The binder covers a stretch of β-sheet on a bacterial acylphosphatase, together with parts of the adjoining loops. This surface offers small, aromatic and acidic side chains, as well as a strand whose backbone is open to hydrogen bonding.

Target sequence: MKHLAIQVTGKVQGVFYRASTVEKARALGLKGFVQNEPDGSVYIEAEGDDSALQSLLDWCRQGPPHARVSDVTSTEGPLQNFPDFKQRR

Starting nanobody: QLQLVESGGGLVQAGGSLRLSCTASGSTFAMGWFRQGPGKEREFVAVIYVNDGKTYYVDSVKGRFTISRDNAKNTLYLQMNSLKSEDTAVYYCAASKKTGGQGYAYWGKGTRVTVSS

Predicted complex (target, then binder):
Amino acid sequence: MKHLAIQVTGKVQGVFYRASTVEKARALGLKGFVQNEPDGSVYIEAEGDDSALQSLLDWCRQGPPHARVSDVTSTEGPLQNFPDFKQRR
Amino acid sequence: QLQLVESGGGLVQAGGSLRLSCTASGSTFAMGWFRQGPGKEREFVAVIYVNDGKTYYVDSVKGRFTISRDNAKNTLYLQMNSLKSEDTAVYYCAASKKTGGQGYAYWGKGTRVTVSS
């Protein structure tokens, strides 16, 4: 059980990235949230098994069909024990 | 590459306070503090995310330690209050890349904190 913070840069806002992230994370059994940032990036925190987190990271590099991902950056952090996975902003 | 320089470690009595500083030479996505006590593995202490200023702490330091960052000076702080002997460790500043990569790519040399009972 690990916690990741993830930054996704590129053309990633206004292309259903957050909604697609919620769908993918829930399918992987991950908890956390996804939000847009003022600088145009998408920010994600996700908690779960290593394999599920790696699957999410791999998916983030592609994103939904109209996204154009430049970079994905991640760091581990302490478990926050999120109860669900939801879109925040 | 990005360089991290810690300062502020020292000897302090239990119940006392110390403030650690870490100056970064460049931009990052996340900055944090880790520590390694005698005979122990390095453990996470606290992180601050540059995007929104959100902070997280290991449970053992919640309410006693405060991580903060001065964006203009690119300097990370750890205010340590109510210190206990189990806080004795070498404290490391760490930073991620600004974009790309996984984990903490950059590490300082560490600063020693000794808490005497």

Residues are numbered sequentially along each chain, not by an antibody scheme. All structures and binding outcomes here are computed, and none is measured. Each variant mutates the best binder so far, the incumbent, and is compared with it.

## Variant 1: N51S

Binder N51 hydrogen-bonds to target E37 and packs against Y43. Predicted binding after N51S is on par with that of the incumbent, which stays. Serine rests against target E37, while binder F29 gains contact with target I6. The original hydrogen bond appears dispensable.

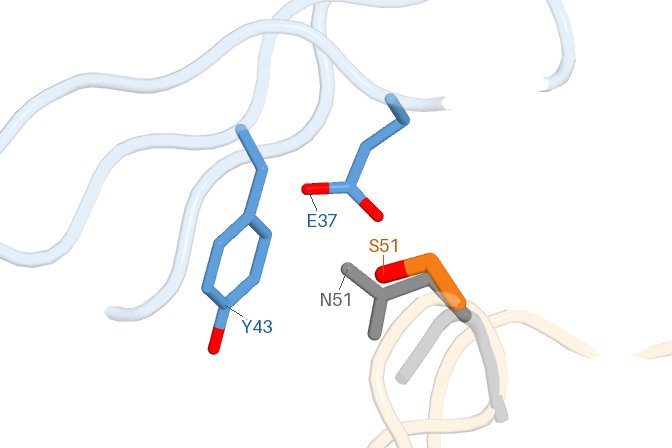
N51S beside target E37 and Y43, with the old side chain gray, the new one orange and target residues blue. The close-ups each come from a single predicted structure, whose polar contacts are dashed; the text counts only contacts that most of the models share.

## Variant 2: G103R

Binder G103 forms a backbone-to-backbone hydrogen bond with target S74. Carrying G103R, the binder is predicted to be severely impaired, and no reliable complex emerges. Such close backbone pairing probably leaves no room for arginine.

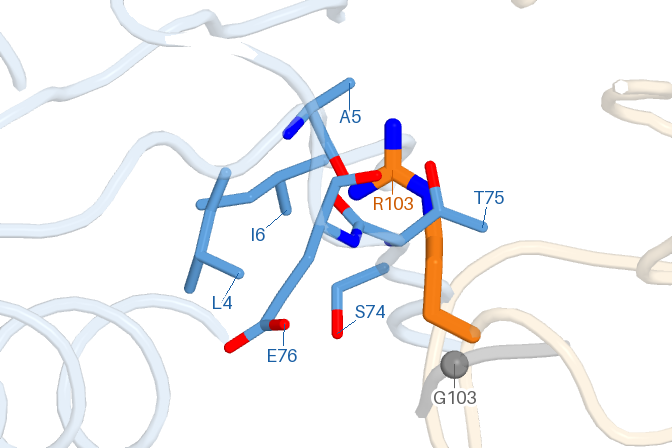
G103R overlaid on the incumbent's pose, with target A5, I6, S74 and T75.

## Variant 3: G103F

The same glycine, paired with target S74, now becomes phenylalanine. The G103F variant is a far weaker predicted binder than the incumbent, with no dependable placement. Since a neutral ring fares like a charged chain, bulk or lost backbone freedom is a likelier cause than charge.

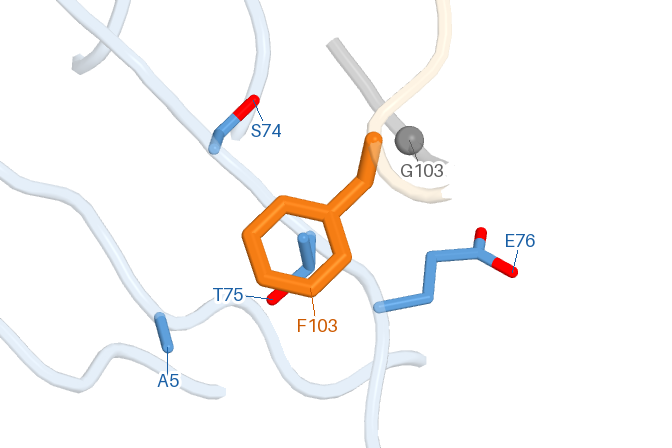
G103F overlaid on the incumbent's pose, with target A5, S74, T75 and E76.

## Variant 4: K54R

Binder K54 lies near target R88, another positive charge. The K54R variant's computed affinity increases, making it the incumbent. Arginine remains near target R88 but adds a salt bridge to E45. Its longer, flat-ended side chain may simply engage this surface better than lysine does.

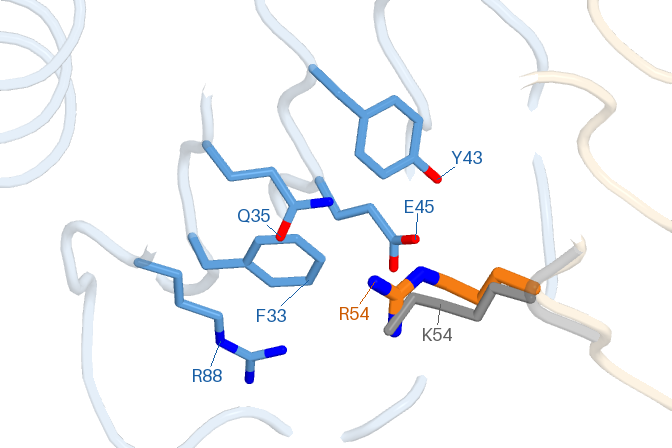
K54R among target F33, Y43, E45 and R88.

## Variant 5: K98I+T99L+G100L+Q102P

In the binder's third variable loop, K98 and G100 make backbone hydrogen bonds to target Q7 and T73, respectively. Binder T99 lies against target D71, and Q102 grazes target Q54, L57, R61 and S74. The combined change seems to hurt badly in prediction, leaving no credible complex. Larger side chains or a rigid proline could distort the loop, but no single mutation can be blamed.

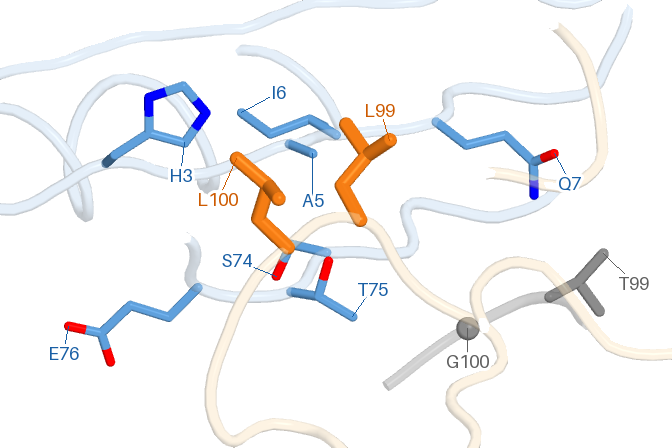
T99L and G100L overlaid on the incumbent's pose, with target A5, Q7, S74 and T75.

## Variant 6: D52N+G101S

Binder D52 sits near the like charge of target E37, and G101 pairs with the backbone of target S74. Here D52N+G101S raises predicted binding, and both mutations are carried forward. N52 hydrogen-bonds to and packs against target E37, while S101 keeps the pairing. Binder F29 gains contact with target I6, S74 and T75, and K98 loses its bond to target Q7. Relief of charge repulsion is a plausible reason, although neither mutation is tested alone.

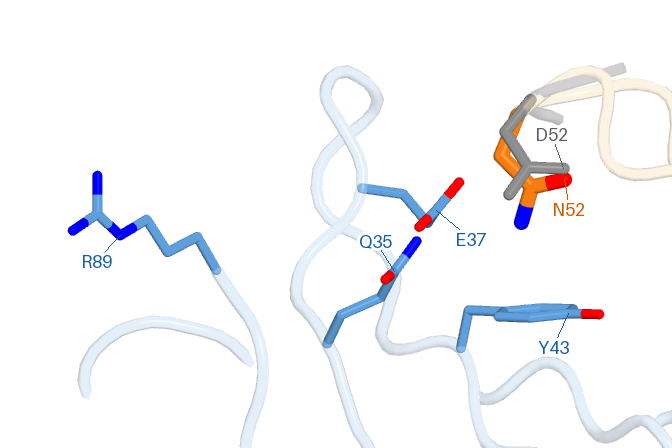
D52N among target Q35, E37, Y43 and R89.

## Variant 7: Y49D

Binder Y49 rests on target A5 and hydrogen-bonds to T75. Modelled binding after Y49D is far worse than that of the incumbent, and the binder's placement becomes uncertain. Aspartate probably fails to replace the ring's packing and puts a charge against a nonpolar spot.

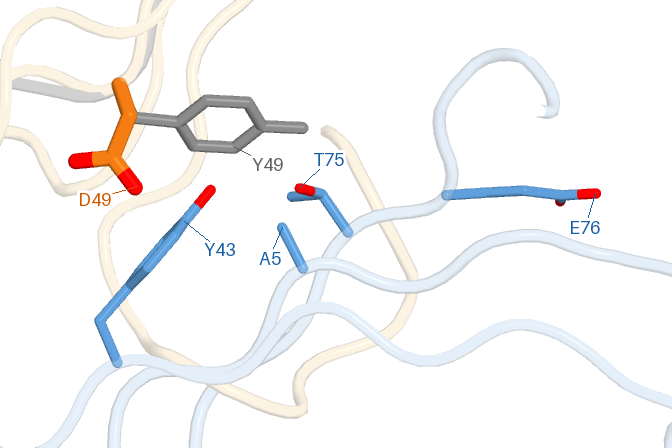
Y49D overlaid on the incumbent's pose, with target A5, Y43, T75 and E76.

## Variant 8: G100H

Binder G100 makes backbone hydrogen bonds to target D71 and T73. Carrying G100H, the binder is impaired in predicted binding relative to the incumbent. Histidine loses those bonds and only brushes target R61, D71, V72 and T73. Glycine likely lets the loop approach the strand more closely.

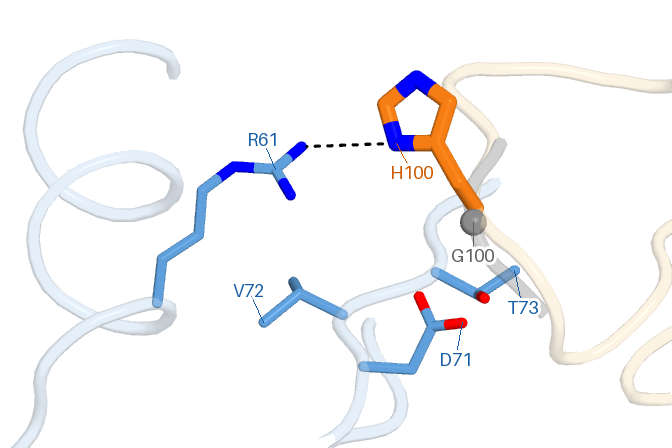
G100H beside target R61, D71, V72 and T73.

## Variant 9: F29R+Y56F+K97H+G103E

Binder F29 nestles among target A5, I6, Q7, Y43 and T73 through T75. Binder Y56 hydrogen-bonds to target E45 and packs against it, P78 and Q80. Binder K97 skims target T73, and G103 pairs with target S74. This variant is a much weaker predicted binder than the incumbent, with no trustworthy pose. Losing G103 could suffice, given the earlier substitutions there, so the other mutations cannot be judged.

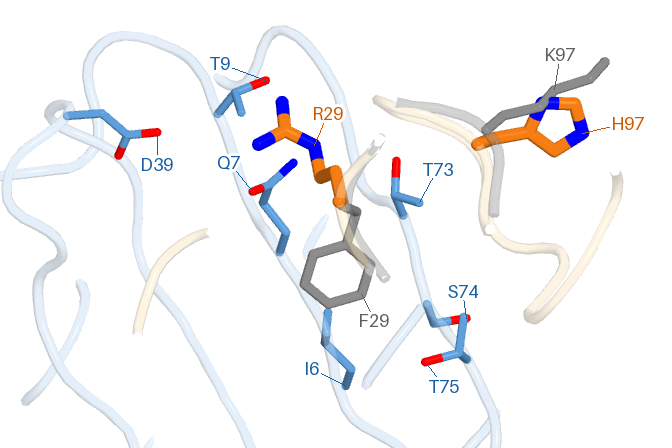
F29R and K97H overlaid on the incumbent's pose, with target I6, Q7, T73 and T75.

## Variant 10: F29Y+A30V+N51G+T99S

Binder F29 covers the patch around target A5, while A30 lightly touches target T75. Binder N51 now hydrogen-bonds to target Q7 and D39, and T99 contacts target D71. The variant's computed affinity decreases sharply, and no reliable complex forms. A hydroxyl crowded into the patch or the loss of asparagine's bonds could contribute, but the effects are not separated.

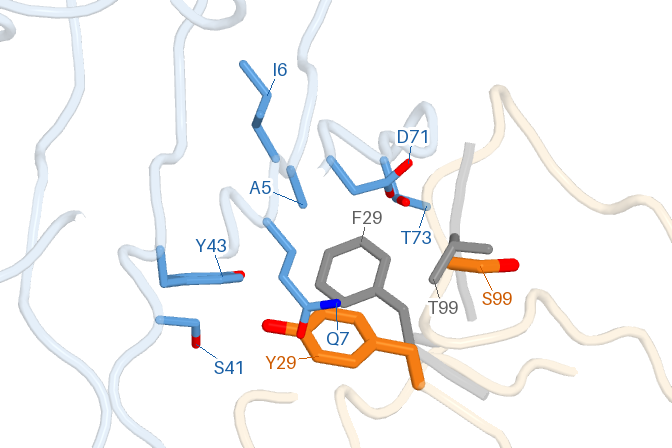
F29Y and T99S overlaid on the incumbent's pose, with target A5, Q7, Y43 and D71.

## Variant 11: S96V

Binder S96 makes only marginal contact with target T75. The S96V change seems to help in prediction and joins the incumbent. Valine packs against target T75, and binder K98 regains its backbone bond to target Q7. Meanwhile, binder F29 loses its packing and Y49 its hydrogen bond with target T75, and binder T99 loosens from target D71. Valine's branched, nonpolar side chain plausibly suits threonine's methyl group.

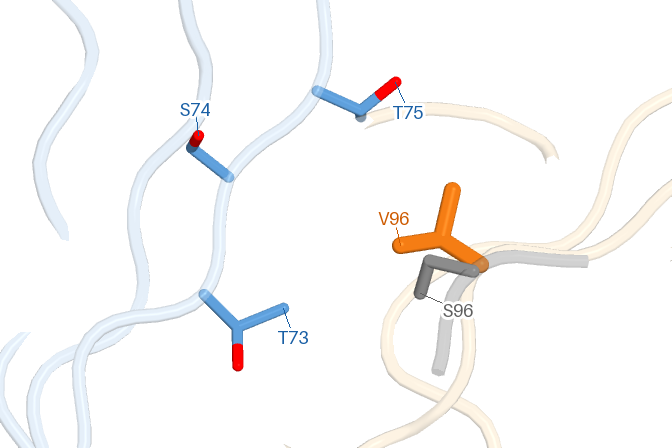
S96V beside target T73, S74 and T75.

## Variant 12: F29Y+G103A

Binder F29 contacts target A5, I6, Q7, Y43, T73 and S74, and G103 pairs with the backbone of target S74. Here F29Y+G103A greatly lowers predicted binding, leaving no convincing pose. Only a hydroxyl and a methyl group are added, which suggests that at least one site has very little spare room.

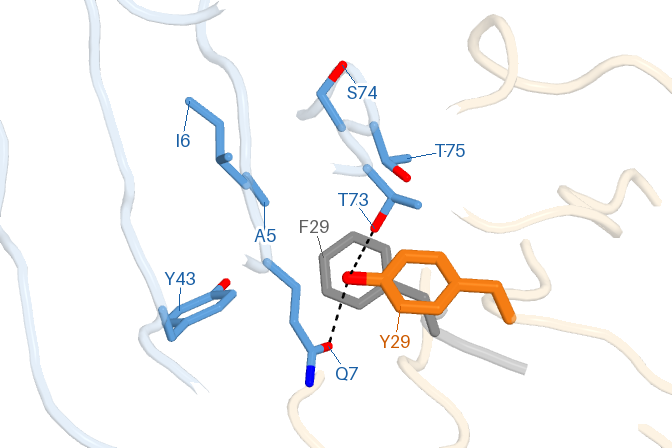
F29Y among target A5, I6, Q7, Y43 and T73.

## Variant 13: F29N

Binder F29, spread across the same target patch, now changes alone. Predicted binding after F29N is far worse than that of the incumbent, with no settled placement. A small polar amide presumably cannot replace a ring that spans several strands.

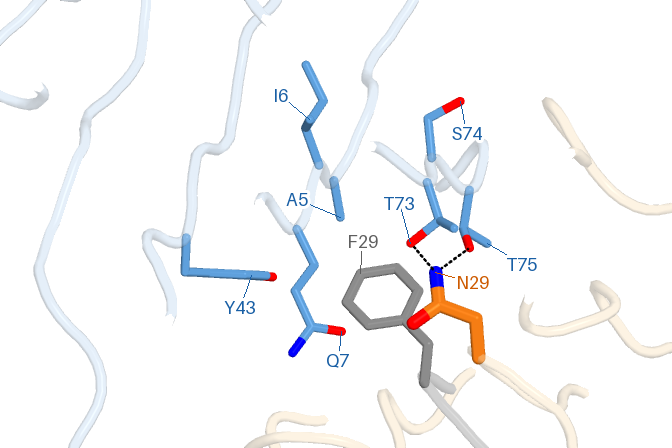
F29N among target A5, I6, Q7, Y43 and T73.

## Variant 14: Y49F+R54I+K98N+S101G

Binder Y49 contacts target A5 and Y43. Binder R54 lies against target F33 and Y43, forms a salt bridge with E45 and sits near R88. Binder K98 makes backbone hydrogen bonds to target Q7 and T73, and S101 pairs with target S74. Carrying all four mutations, the binder is improved in predicted binding and becomes the incumbent.

F49 packs against target A5, Y43 and T75. I54 keeps contact with target Y43, giving up both the salt bridge and the repulsion. N98 hydrogen-bonds to target Q7, and the restored G101 pairs with target V72 and S74. Binder N51 gains packing with target D39, while G100 loses its bond to target D71. Better nonpolar fit and backbone pairing may outweigh the losses, but the credit belongs to the set.

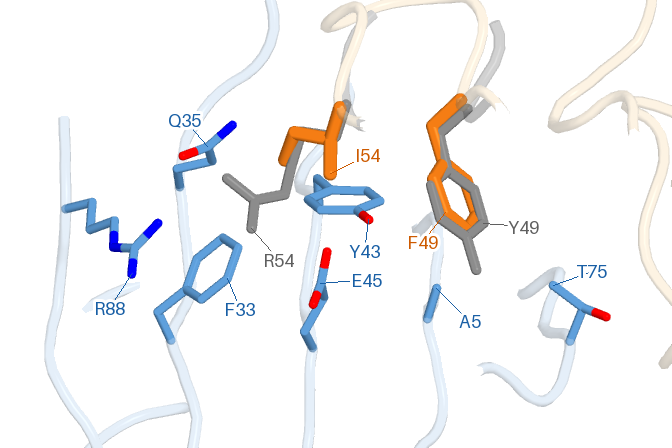
R54I and Y49F among target A5, F33, Y43, E45, T75 and R88.

## Variant 15: T99Y

Binder T99 now only grazes target D71 and T73. The T99Y variant is an equivalent binder in prediction, so the incumbent stays. Tyrosine reaches target T9 and makes a backbone bond to T73. Binder F29 gains contact with target S74, and G100 regains its bond to target D71. However, binder N51 loses packing with target D39, and N52 its hydrogen bond to target E37. These gains and losses may cancel.

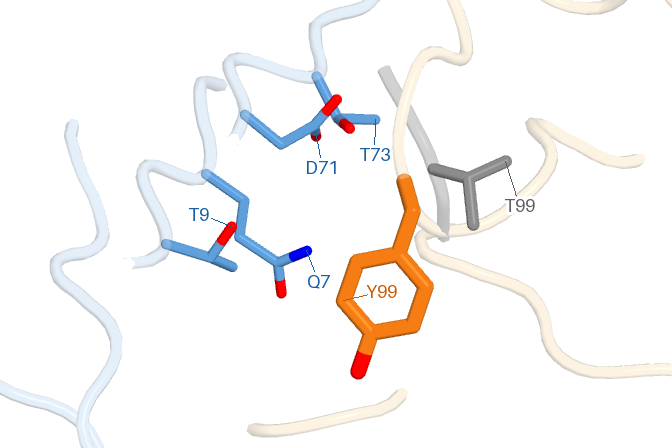
T99Y beside target Q7, T9, D71 and T73.

## Variant 16: I54S+Y104K

Binder I54 packs against target Y43, while Y104 brushes target T75 and E76. The I54S+Y104K variant's computed affinity decreases steeply, and the complex is no longer well defined. Both mutations make the binder more polar, so lost packing is plausible, though either could be responsible.

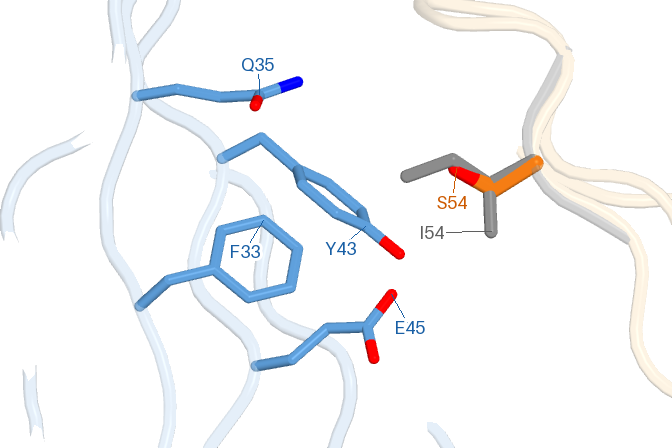
I54S among target F33, Q35, Y43 and E45.

## The resulting design

The best design is variant 14, predicted to bind far better than the start through a confidently modelled interface. Its net mutations are Y49F+D52N+K54I+S96V+K98N.

Final sequence: QLQLVESGGGLVQAGGSLRLSCTASGSTFAMGWFRQGPGKEREFVAVIFVNNGITYYVDSVKGRFTISRDNAKNTLYLQMNSLKSEDTAVYYCAAVKNTGGQGYAYWGKGTRVTVSS

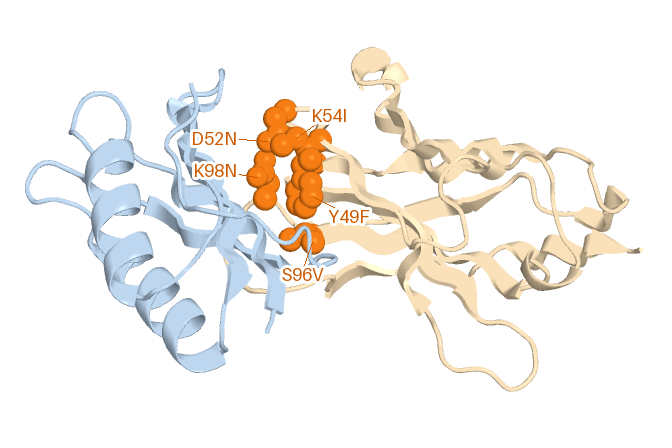
The final complex, with the target pale blue, the binder pale orange and side chains that differ from the start as orange spheres.

## What this target wants

The predictions favor nonpolar packing across the sheet around target A5, Y43 and T75. The binder supplies it with phenylalanine at 29, an aromatic ring at 49, valine at 96 and a side chain at 54 that reaches target Y43, such as isoleucine or arginine. They also favor close backbone bonding to target V72 through S74, with glycine at binder positions 100 and 103. Position 101 accepts glycine or serine.

Around this core, the favored design places neutral amides at binder 51, 52 and 98, facing target D39, E37 and Q7. Binder F44 and Y56 cover target P78, and Y56 bonds to target E45, though neither is tested alone. Binder positions 51 and 99 each tolerate a substitution. The predictions argue against small polar replacements for the rings at 29 and 49, bulky residues at 100 or 103 and, more tentatively, a negative charge beside target E37.